# A nanobody against a carrier domain-containing protein

The target was a carrier domain-containing protein from Eubacteriales, possibly a single domain of it.

Target sequence: MIEQIEKNEKLDVVENEVKKAIEANLDMLYSDIRPDLDLSSINIDSMSFIKICASLETTFNFIFDDEMLAISSFKTLEDFISYVKSRAQI

Starting nanobody, numbered sequentially along the chain: QVQLVEYGGGSVQAGGYLRLSCVASGSTISNFFFGWYRQAPGKERELVASITPSGYTKYADSVKGRFTISRDNAKNTVYLQMNSLKPEDTAVYYCAAVDLSNPEDDYWGQGTQVTVSS

Co-folded model of the target and the binder:
Amino acid sequence: MIEQIEKNEKLDVVENEVKKAIEANLDMLYSDIRPDLDLSSINIDSMSFIKICASLETTFNFIFDDEMLAISSFKTLEDFISYVKSRAQI
Amino acid sequence: QVQLVEYGGGSVQAGGYLRLSCVASGSTISNFFFGWYRQAPGKERELVASITPSGYTKYADSVKGRFTISRDNAKNTVYLQMNSLKPEDTAVYYCAAVDLSNPEDDYWGQGTQVTVSS
């Protein structure tokens, strides 16, 4: 029970940190950062996306696969968050 | 302080070639992501090519098969080989980078003019 609660809290942290990184590097309102956001529909500059990825690498101590350093590798924000959760060591 | 300086711009006839260099100072570049951007008069700046620390490259559709990005970490330099140049390639070309170890900052060169005449 306690171990499951702690794991759930760490997974919530991943989602929050991804949203914060997006807010810090993109001109988006918090209300627009929803799990079903279609990432192919927003015109994200590649440098802005790389900064988001690198920030998450530092925060969660992992390295993105090279092919995942492109927004086109993800359909929705939920897909991106799921990838980060799978790589974060929590 | 990391600084980027572009070299190799100039004027060339259509069908010609140029090689741009982006020389970094103030840090090694082994963990840097690099991009070449271009901006023509009255147009938005666009990504042309990018390269990851491990050498994985991507290109804009408009330059695929004609342009090649490469890096030489020992020389702190990134290159853009531009072949089969067209008048529509005329622009100011910028080198840009993010240090993946310190991603809060990005770095930009001051740009180099490329002019392709018909």

All structures and binding effects here were predicted from modelled interfaces, not measured.

## The CDR3 loop

In the first candidate, V to R at position 98 in the binder's CDR3 appeared detrimental to predicted binding. Neither this candidate nor the starting nanobody could be placed reliably on the target, so no contacts could explain the difference. The starting design remained the current lead.

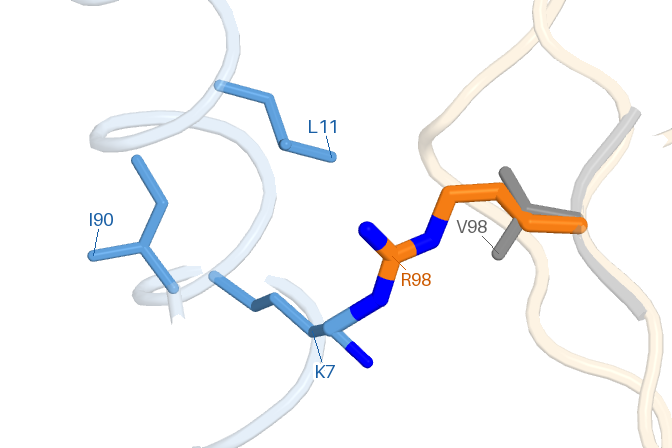
V to R at binder position 98, with the old binder laid onto the new pose, the old side chain in gray, the new one in orange and target K7, L11 and I90 in blue. Only one of the repeated predictions is pictured each time, with dashes for its possible hydrogen bonds; the description keeps to bonds found in a majority of the models.

L to R at position 100, also in CDR3, greatly improved predicted binding. With leucine the nanobody had no well-defined placement, whereas the arginine formed a salt bridge with E57 on a target helix. Its long, positively charged side chain could pair with a carboxylate as leucine could not, which probably helped fix the binder's orientation. This candidate became the current lead.

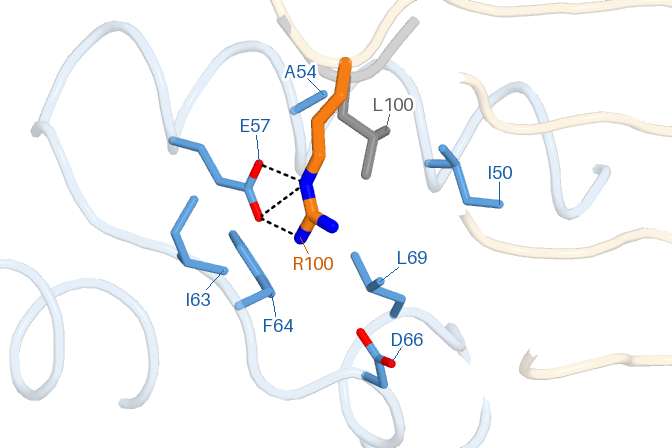
L to R at binder position 100, with target residues including A54, E57 and F64.

The next candidate combined P to D at position 103 with D to Q at position 106, both in CDR3, and its modelled binding was weaker than the current lead's. Binder D103 still lay against target A54 and S55, as the proline had, and added a hydrogen bond to the S55 backbone. Binder D106, however, had formed a salt bridge with target K51, and the neutral glutamine only grazed target M47 and K51. Losing the charge pair or the rigid proline could have been responsible, and neither mutation was kept.

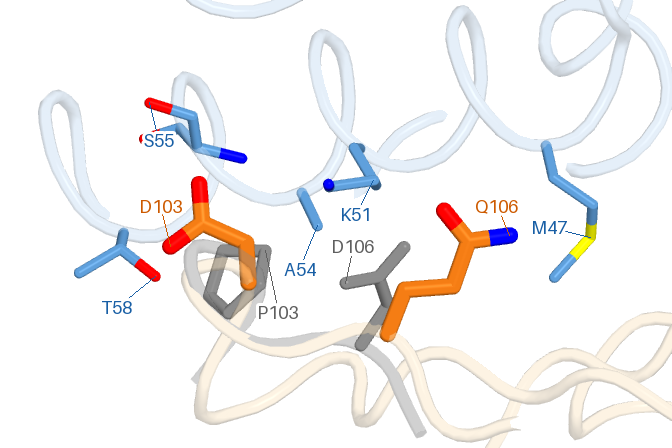
P to D at binder position 103 and D to Q at position 106, with target M47, K51, A54 and S55.

## CDR1 and CDR2

Y to F at position 56 in CDR2 appeared inconsequential for predicted binding. The tyrosine had rested against target D66, and the phenylalanine touched both D66 and E67. The hydroxyl group therefore seemed to contribute little. The current lead kept its tyrosine.

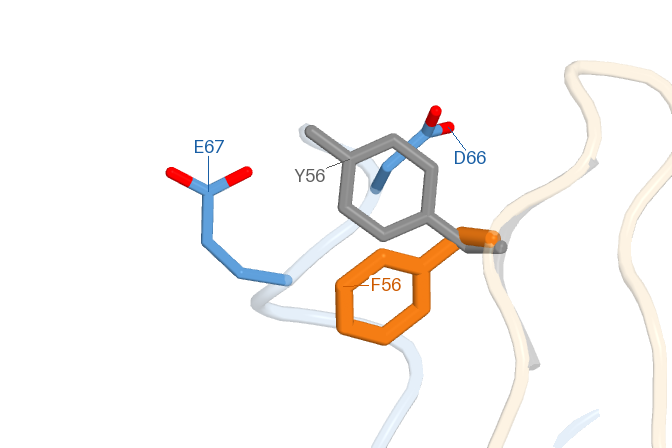
Y to F at binder position 56, with target D66 and E67.

F to Y at position 33 in CDR1, together with Y to R at position 56, weakened predicted binding. Binder F33 had packed against the hydrophobic target residues I50 and L69, and the tyrosine retained only I50. Binder R56 kept the contact with target D66 and also reached E67. A polar hydroxyl may have been a poor fit for the nonpolar patch, but the two mutations could not be judged separately, and both were set aside.

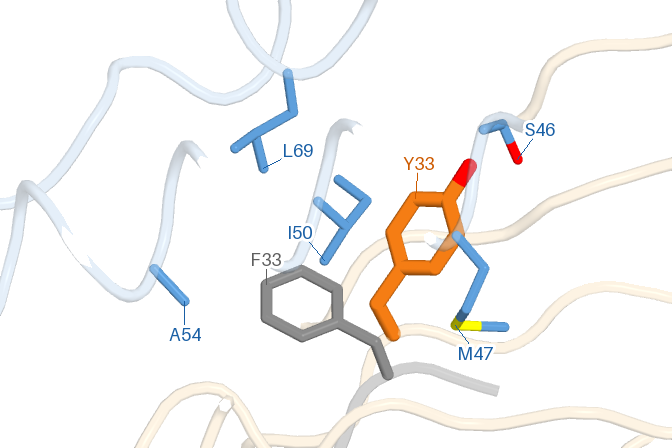
F to Y at binder position 33, with target M47, I50 and L69.

For the candidate with Y to M at position 56, computed binding was on par with that of the current lead. Like phenylalanine, methionine lay against target D66 and E67, where tyrosine had touched D66. An aromatic ring was apparently unnecessary here. The current lead did not change.

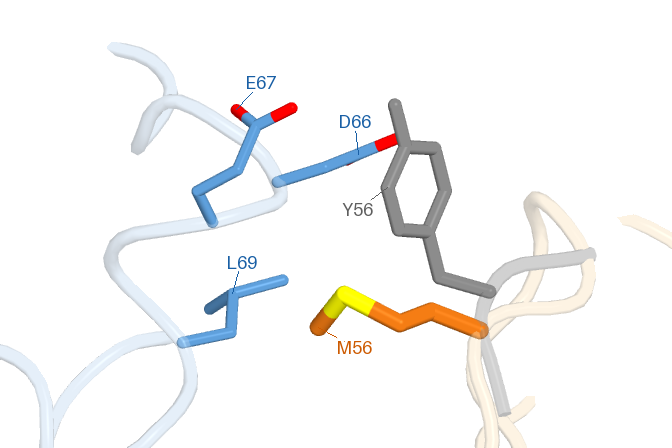
Y to M at binder position 56, with target D66, E67 and L69.

F to Y at position 32 in CDR1 appeared beneficial to predicted binding. Neither side chain touched the target consistently, so the contacts did not explain the gain. An indirect effect on the loop that held binder F33 was possible but unproven. The mutation was carried forward, with R100, in the new current lead.

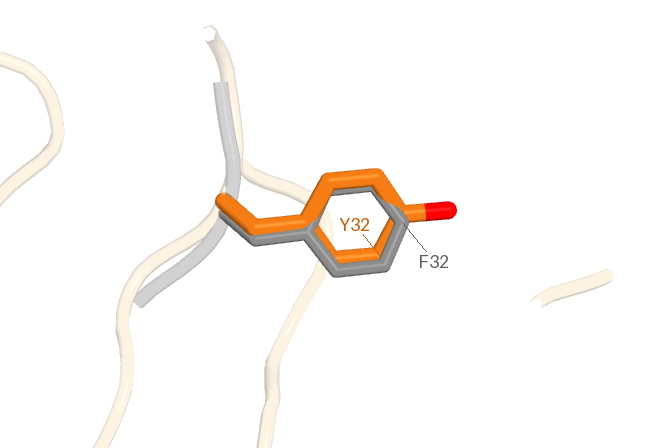
F to Y at binder position 32, with no target residue close enough to be drawn.

F to D at position 33, paired with Y to V at position 56, sharply weakened predicted binding. In the current lead, binder F33 covered target I50 and L69, while binder Y56 lay against target D66 and E67. The candidate had no reliable placement at all. Aspartate is costly to bury against hydrocarbon side chains, which made it a likely cause, although the short, branched valine could have contributed. The pair was discarded.

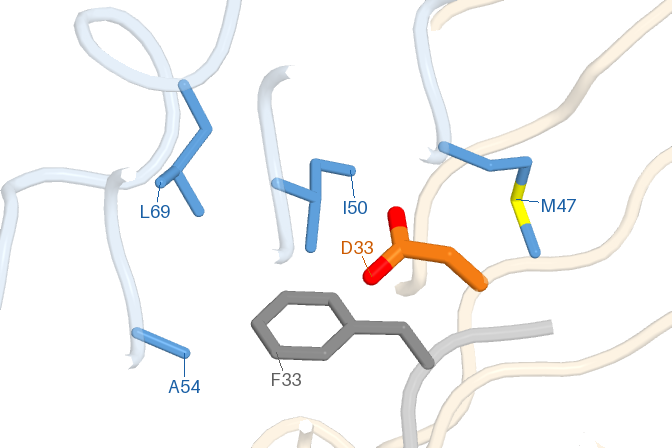
F to D at binder position 33, with target M47, I50, A54 and L69.

## CDR3 beside the target helix

The candidate with R to L at position 100 was predicted to bind far more weakly than the current lead. Restoring the original leucine removed the salt bridge to target E57, and the binder's placement became uncertain again. Binder Y32 evidently could not compensate, and the arginine stayed.

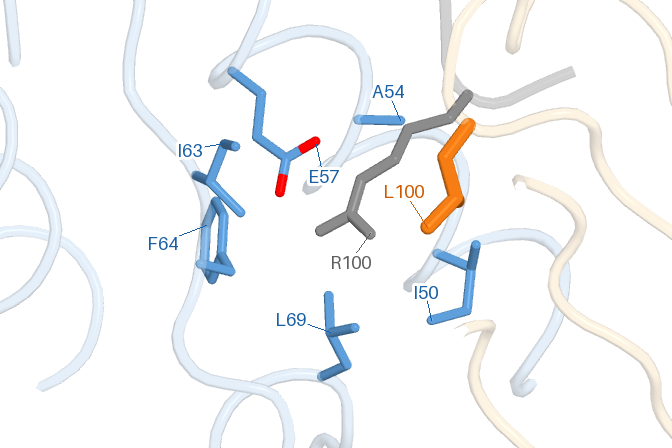
R to L at binder position 100, with target residues including A54, E57 and F64.

P to T at position 103 appeared detrimental to predicted binding. In the current lead, the proline sat against target K51, A54 and S55, while threonine touched only K51 and A54. Proline's ring both offers a compact nonpolar surface and restricts the backbone, so threonine may have changed the shape of CDR3 as well as its fit. The proline was retained.

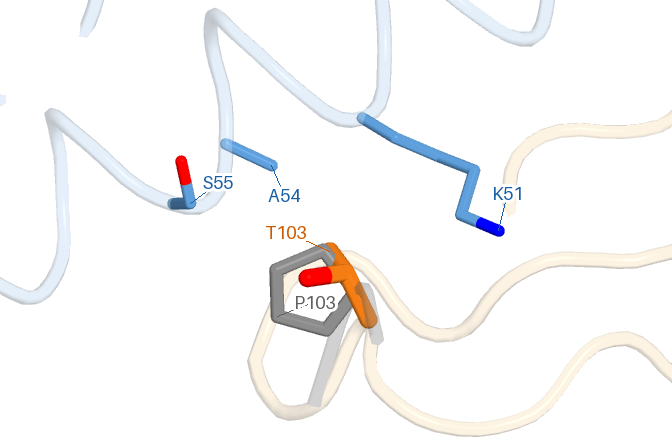
P to T at binder position 103, with target K51, A54 and S55.

R to V at position 100 greatly weakened predicted binding. Valine, short and uncharged, could not replace the salt bridge to target E57, and no dependable binding arrangement emerged. A smaller hydrophobic residue thus did not solve the problem seen with leucine, and the current lead stood.

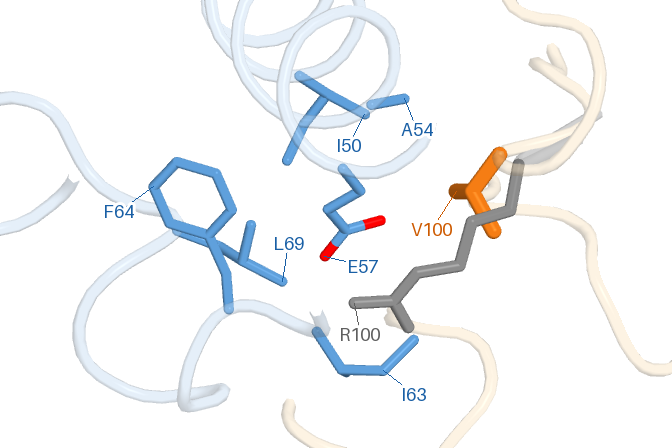
R to V at binder position 100, with target residues including A54, E57 and F64.

## Positions 56 and 58 in CDR2

Another candidate carried Y to R at position 56 and K to D at position 58, and its modelled binding was stronger than the current lead's. Binder R56 lay against target D66, giving up the tyrosine's contact with E67. Binder K58 had only brushed target A70 and S72, whereas the aspartate packed against target S46. Elsewhere, binder S50 gained a contact with target M47, and framework residue Y37 lost its hydrogen bond and packing with target D45.

A positive charge near the acidic D66 was chemically reasonable, though no salt bridge was seen, and the shorter aspartate may have let CDR2 settle closer. Neither mutation was tested alone, so the credit belonged to the pair. Both joined the current lead.

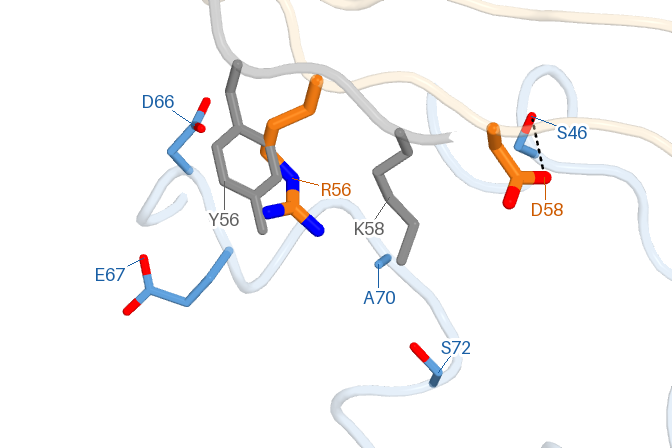
Y to R at binder position 56 and K to D at position 58, with target S46, D66, E67, A70 and S72.

## Where CDR1 and CDR3 met the target

F to D at position 33, combined with D to N at position 106, appeared highly detrimental to predicted binding. Binder F33 had by now been contacting target M47, I50 and L69, and binder D106 had been paired with target K51. The candidate put a charge in place of the hydrophobic ring and neutralized the lysine's partner, and it could not be placed with confidence. Either change might have been enough, and neither was kept.

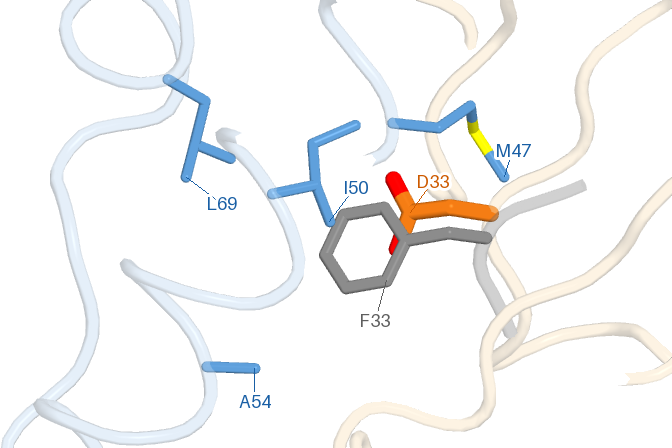
F to D at binder position 33, with target M47, I50, A54 and L69.

R to V at position 100, this time on the lead with the altered CDR2, greatly weakened predicted binding. The salt bridge to target E57 disappeared, along with any well-defined placement. The new CDR2 contacts apparently could not hold the complex without it, so R100 remained.

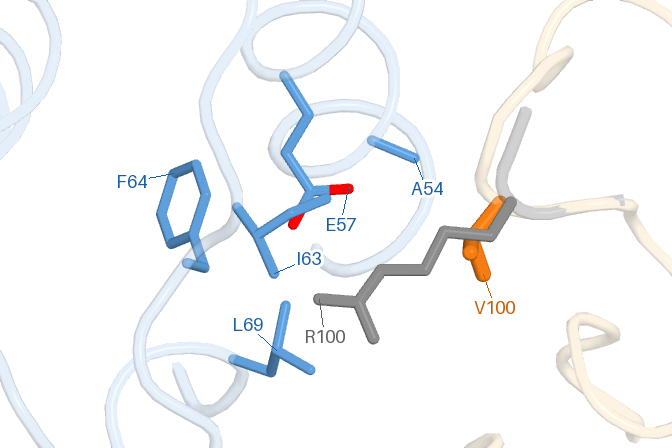
R to V at binder position 100, with the variant laid onto the earlier design's pose and target residues including A54, E57 and F64.

With G to S at position 35 in CDR1 and P to V at position 103, computed binding was far weaker than that of the current lead. Binder G35 had only skimmed target M47, and the serine formed a hydrogen bond with target S46. Binder V103 touched target K51 and A54 instead of the proline's A54 and S55.

The whole binder also shifted. Its Y37 regained the hydrogen bond and packing with target D45, and its D58 hydrogen-bonded to target S72. However, binder F33 and L47 both lost target M47, and binder S50 lost its hydrogen bond to target S46. The new polar contacts seemingly did not repay these losses, whichever mutation caused them, and the candidate was dropped.

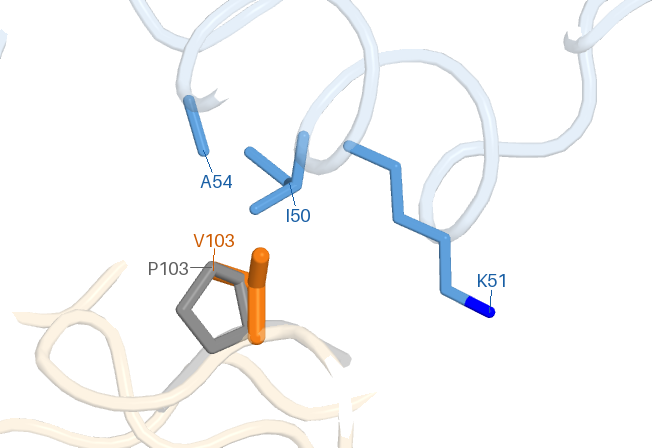
P to V at binder position 103, with the old binder laid onto the new pose and target I50, K51 and A54.

R to L at position 100 appeared strongly detrimental to predicted binding in this background. The binder did keep a defined placement, with leucine resting on target A54 instead of bridging to E57. Binder Y37 picked up target D45 and binder A96 touched target M47, but binder L47 lost both those residues and binder S50 lost its hydrogen bond to target S46. Nonpolar contact seemed a poor substitute for the charge pair, and the current lead was unchanged.

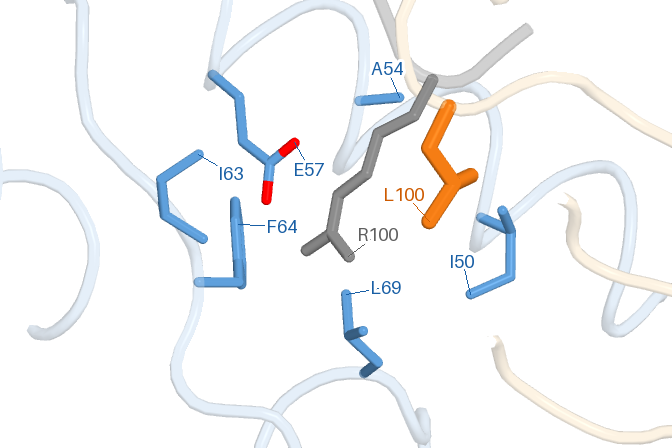
R to L at binder position 100, with target residues including I50, A54 and E57.

## Around target M47 and A54

S to M at position 50 in CDR2 had essentially no effect on predicted binding. The serine had hydrogen-bonded to target S46 and touched M47, while methionine packed against target S46, M47 and I50. Binder R56 also gained a hydrogen bond to the backbone of target D66. These gains may have roughly balanced the lost hydrogen bond, and the current lead kept its serine.

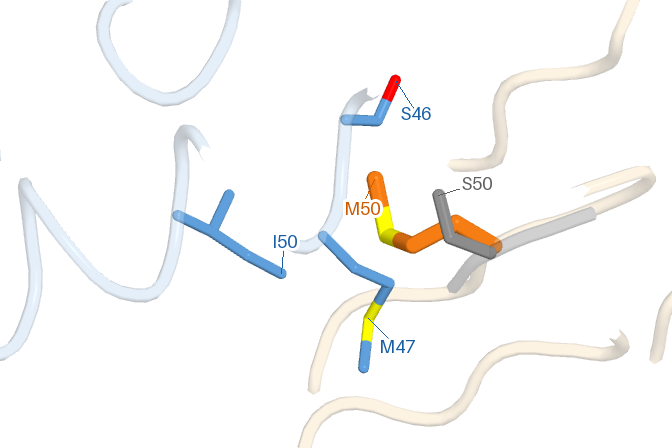
S to M at binder position 50, with target S46, M47 and I50.

The candidate with F to H at position 33 and R to G at position 100 was expected to bind far more weakly than the current lead. A smaller, more polar ring replaced the one covering target M47, I50 and L69, and glycine left no side chain to reach target E57. No reliable placement remained. Since losing R100 alone had been so damaging, this said little about histidine itself. Both mutations were discarded.

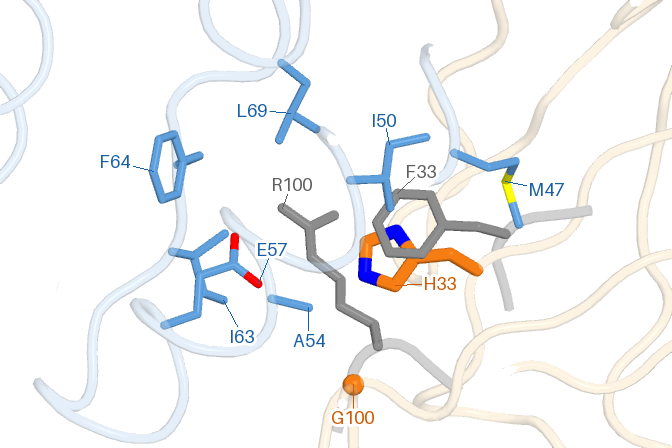
F to H at binder position 33 and R to G at position 100, with target residues including M47, I50, E57 and L69.

P to L at position 103 appeared highly detrimental to predicted binding. Leucine lay against target I50 and A54 rather than A54 and S55. Binder R56 gained a hydrogen bond to target S72, and binder R100 gained one to the target F64 backbone plus a salt bridge with D66. Yet binder F33, L47 and S50 all lost contact with target M47. Replacing the proline probably altered how CDR3 seated the binder, at a cost the extra polar contacts did not cover. The mutation was not kept.

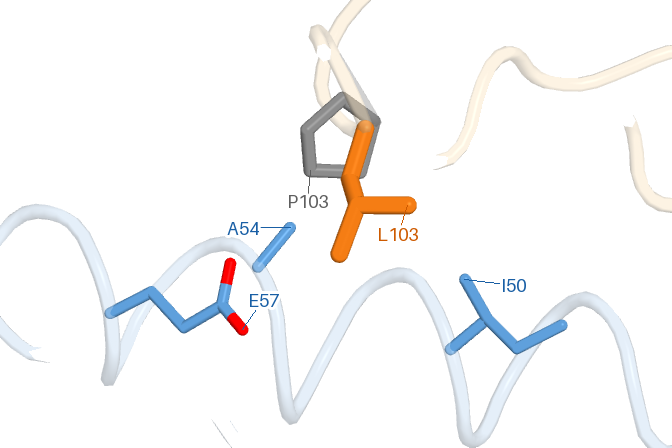
P to L at binder position 103, with the old binder laid onto the new pose and target I50, A54 and E57.

## The whole interface

The best design carried F to Y at position 32, Y to R at position 56, K to D at position 58 and L to R at position 100. It was predicted to bind far better than the starting nanobody, although its modelled interface was only moderately certain.

Final sequence: QVQLVEYGGGSVQAGGYLRLSCVASGSTISNYFFGWYRQAPGKERELVASITPSGRTDYADSVKGRFTISRDNAKNTVYLQMNSLKPEDTAVYYCAAVDRSNPEDDYWGQGTQVTVSS

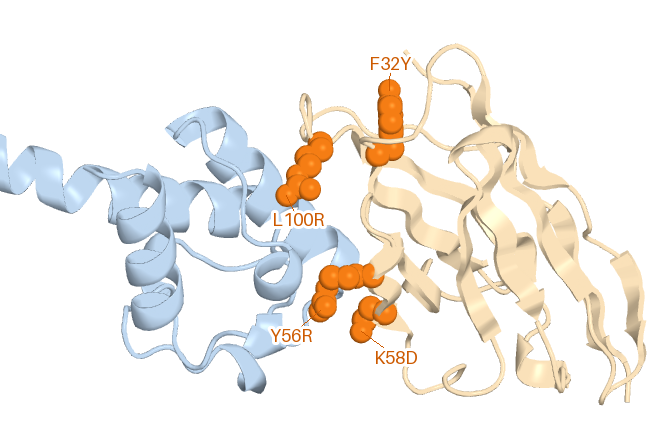
The whole final complex, with the target in pale blue, the binder in pale orange and the side chains that differ from the start as orange spheres.

Most clearly, the predictions favored arginine at binder position 100, paired with target E57, and disfavored leucine and valine there. They also favored proline at binder position 103, against target A54 and S55, since every candidate that replaced it fared worse. Phenylalanine at binder position 33 suited the hydrophobic patch of target M47, I50 and L69, and aspartate at binder position 106 suited target K51. Polar replacements at 33 and neutral ones at 106 were disfavored, though they were only tested alongside other mutations.

Target M47 was surrounded by binder F33, Y37, L47, S50 and V98, and candidates that lost part of this packing scored poorly even when they gained hydrogen bonds. CDR2, whose S54 hydrogen-bonded to target D66, allowed more freedom: position 50 accepted serine or methionine, and position 56 accepted tyrosine, phenylalanine or methionine. The predictions preferred binder R56 and D58 as a pair, and Y32 for reasons the contacts did not reveal. Overall, they favored keeping the hydrophobic patch covered and the charges of target E57 and K51 paired, without trading either for scattered new contacts.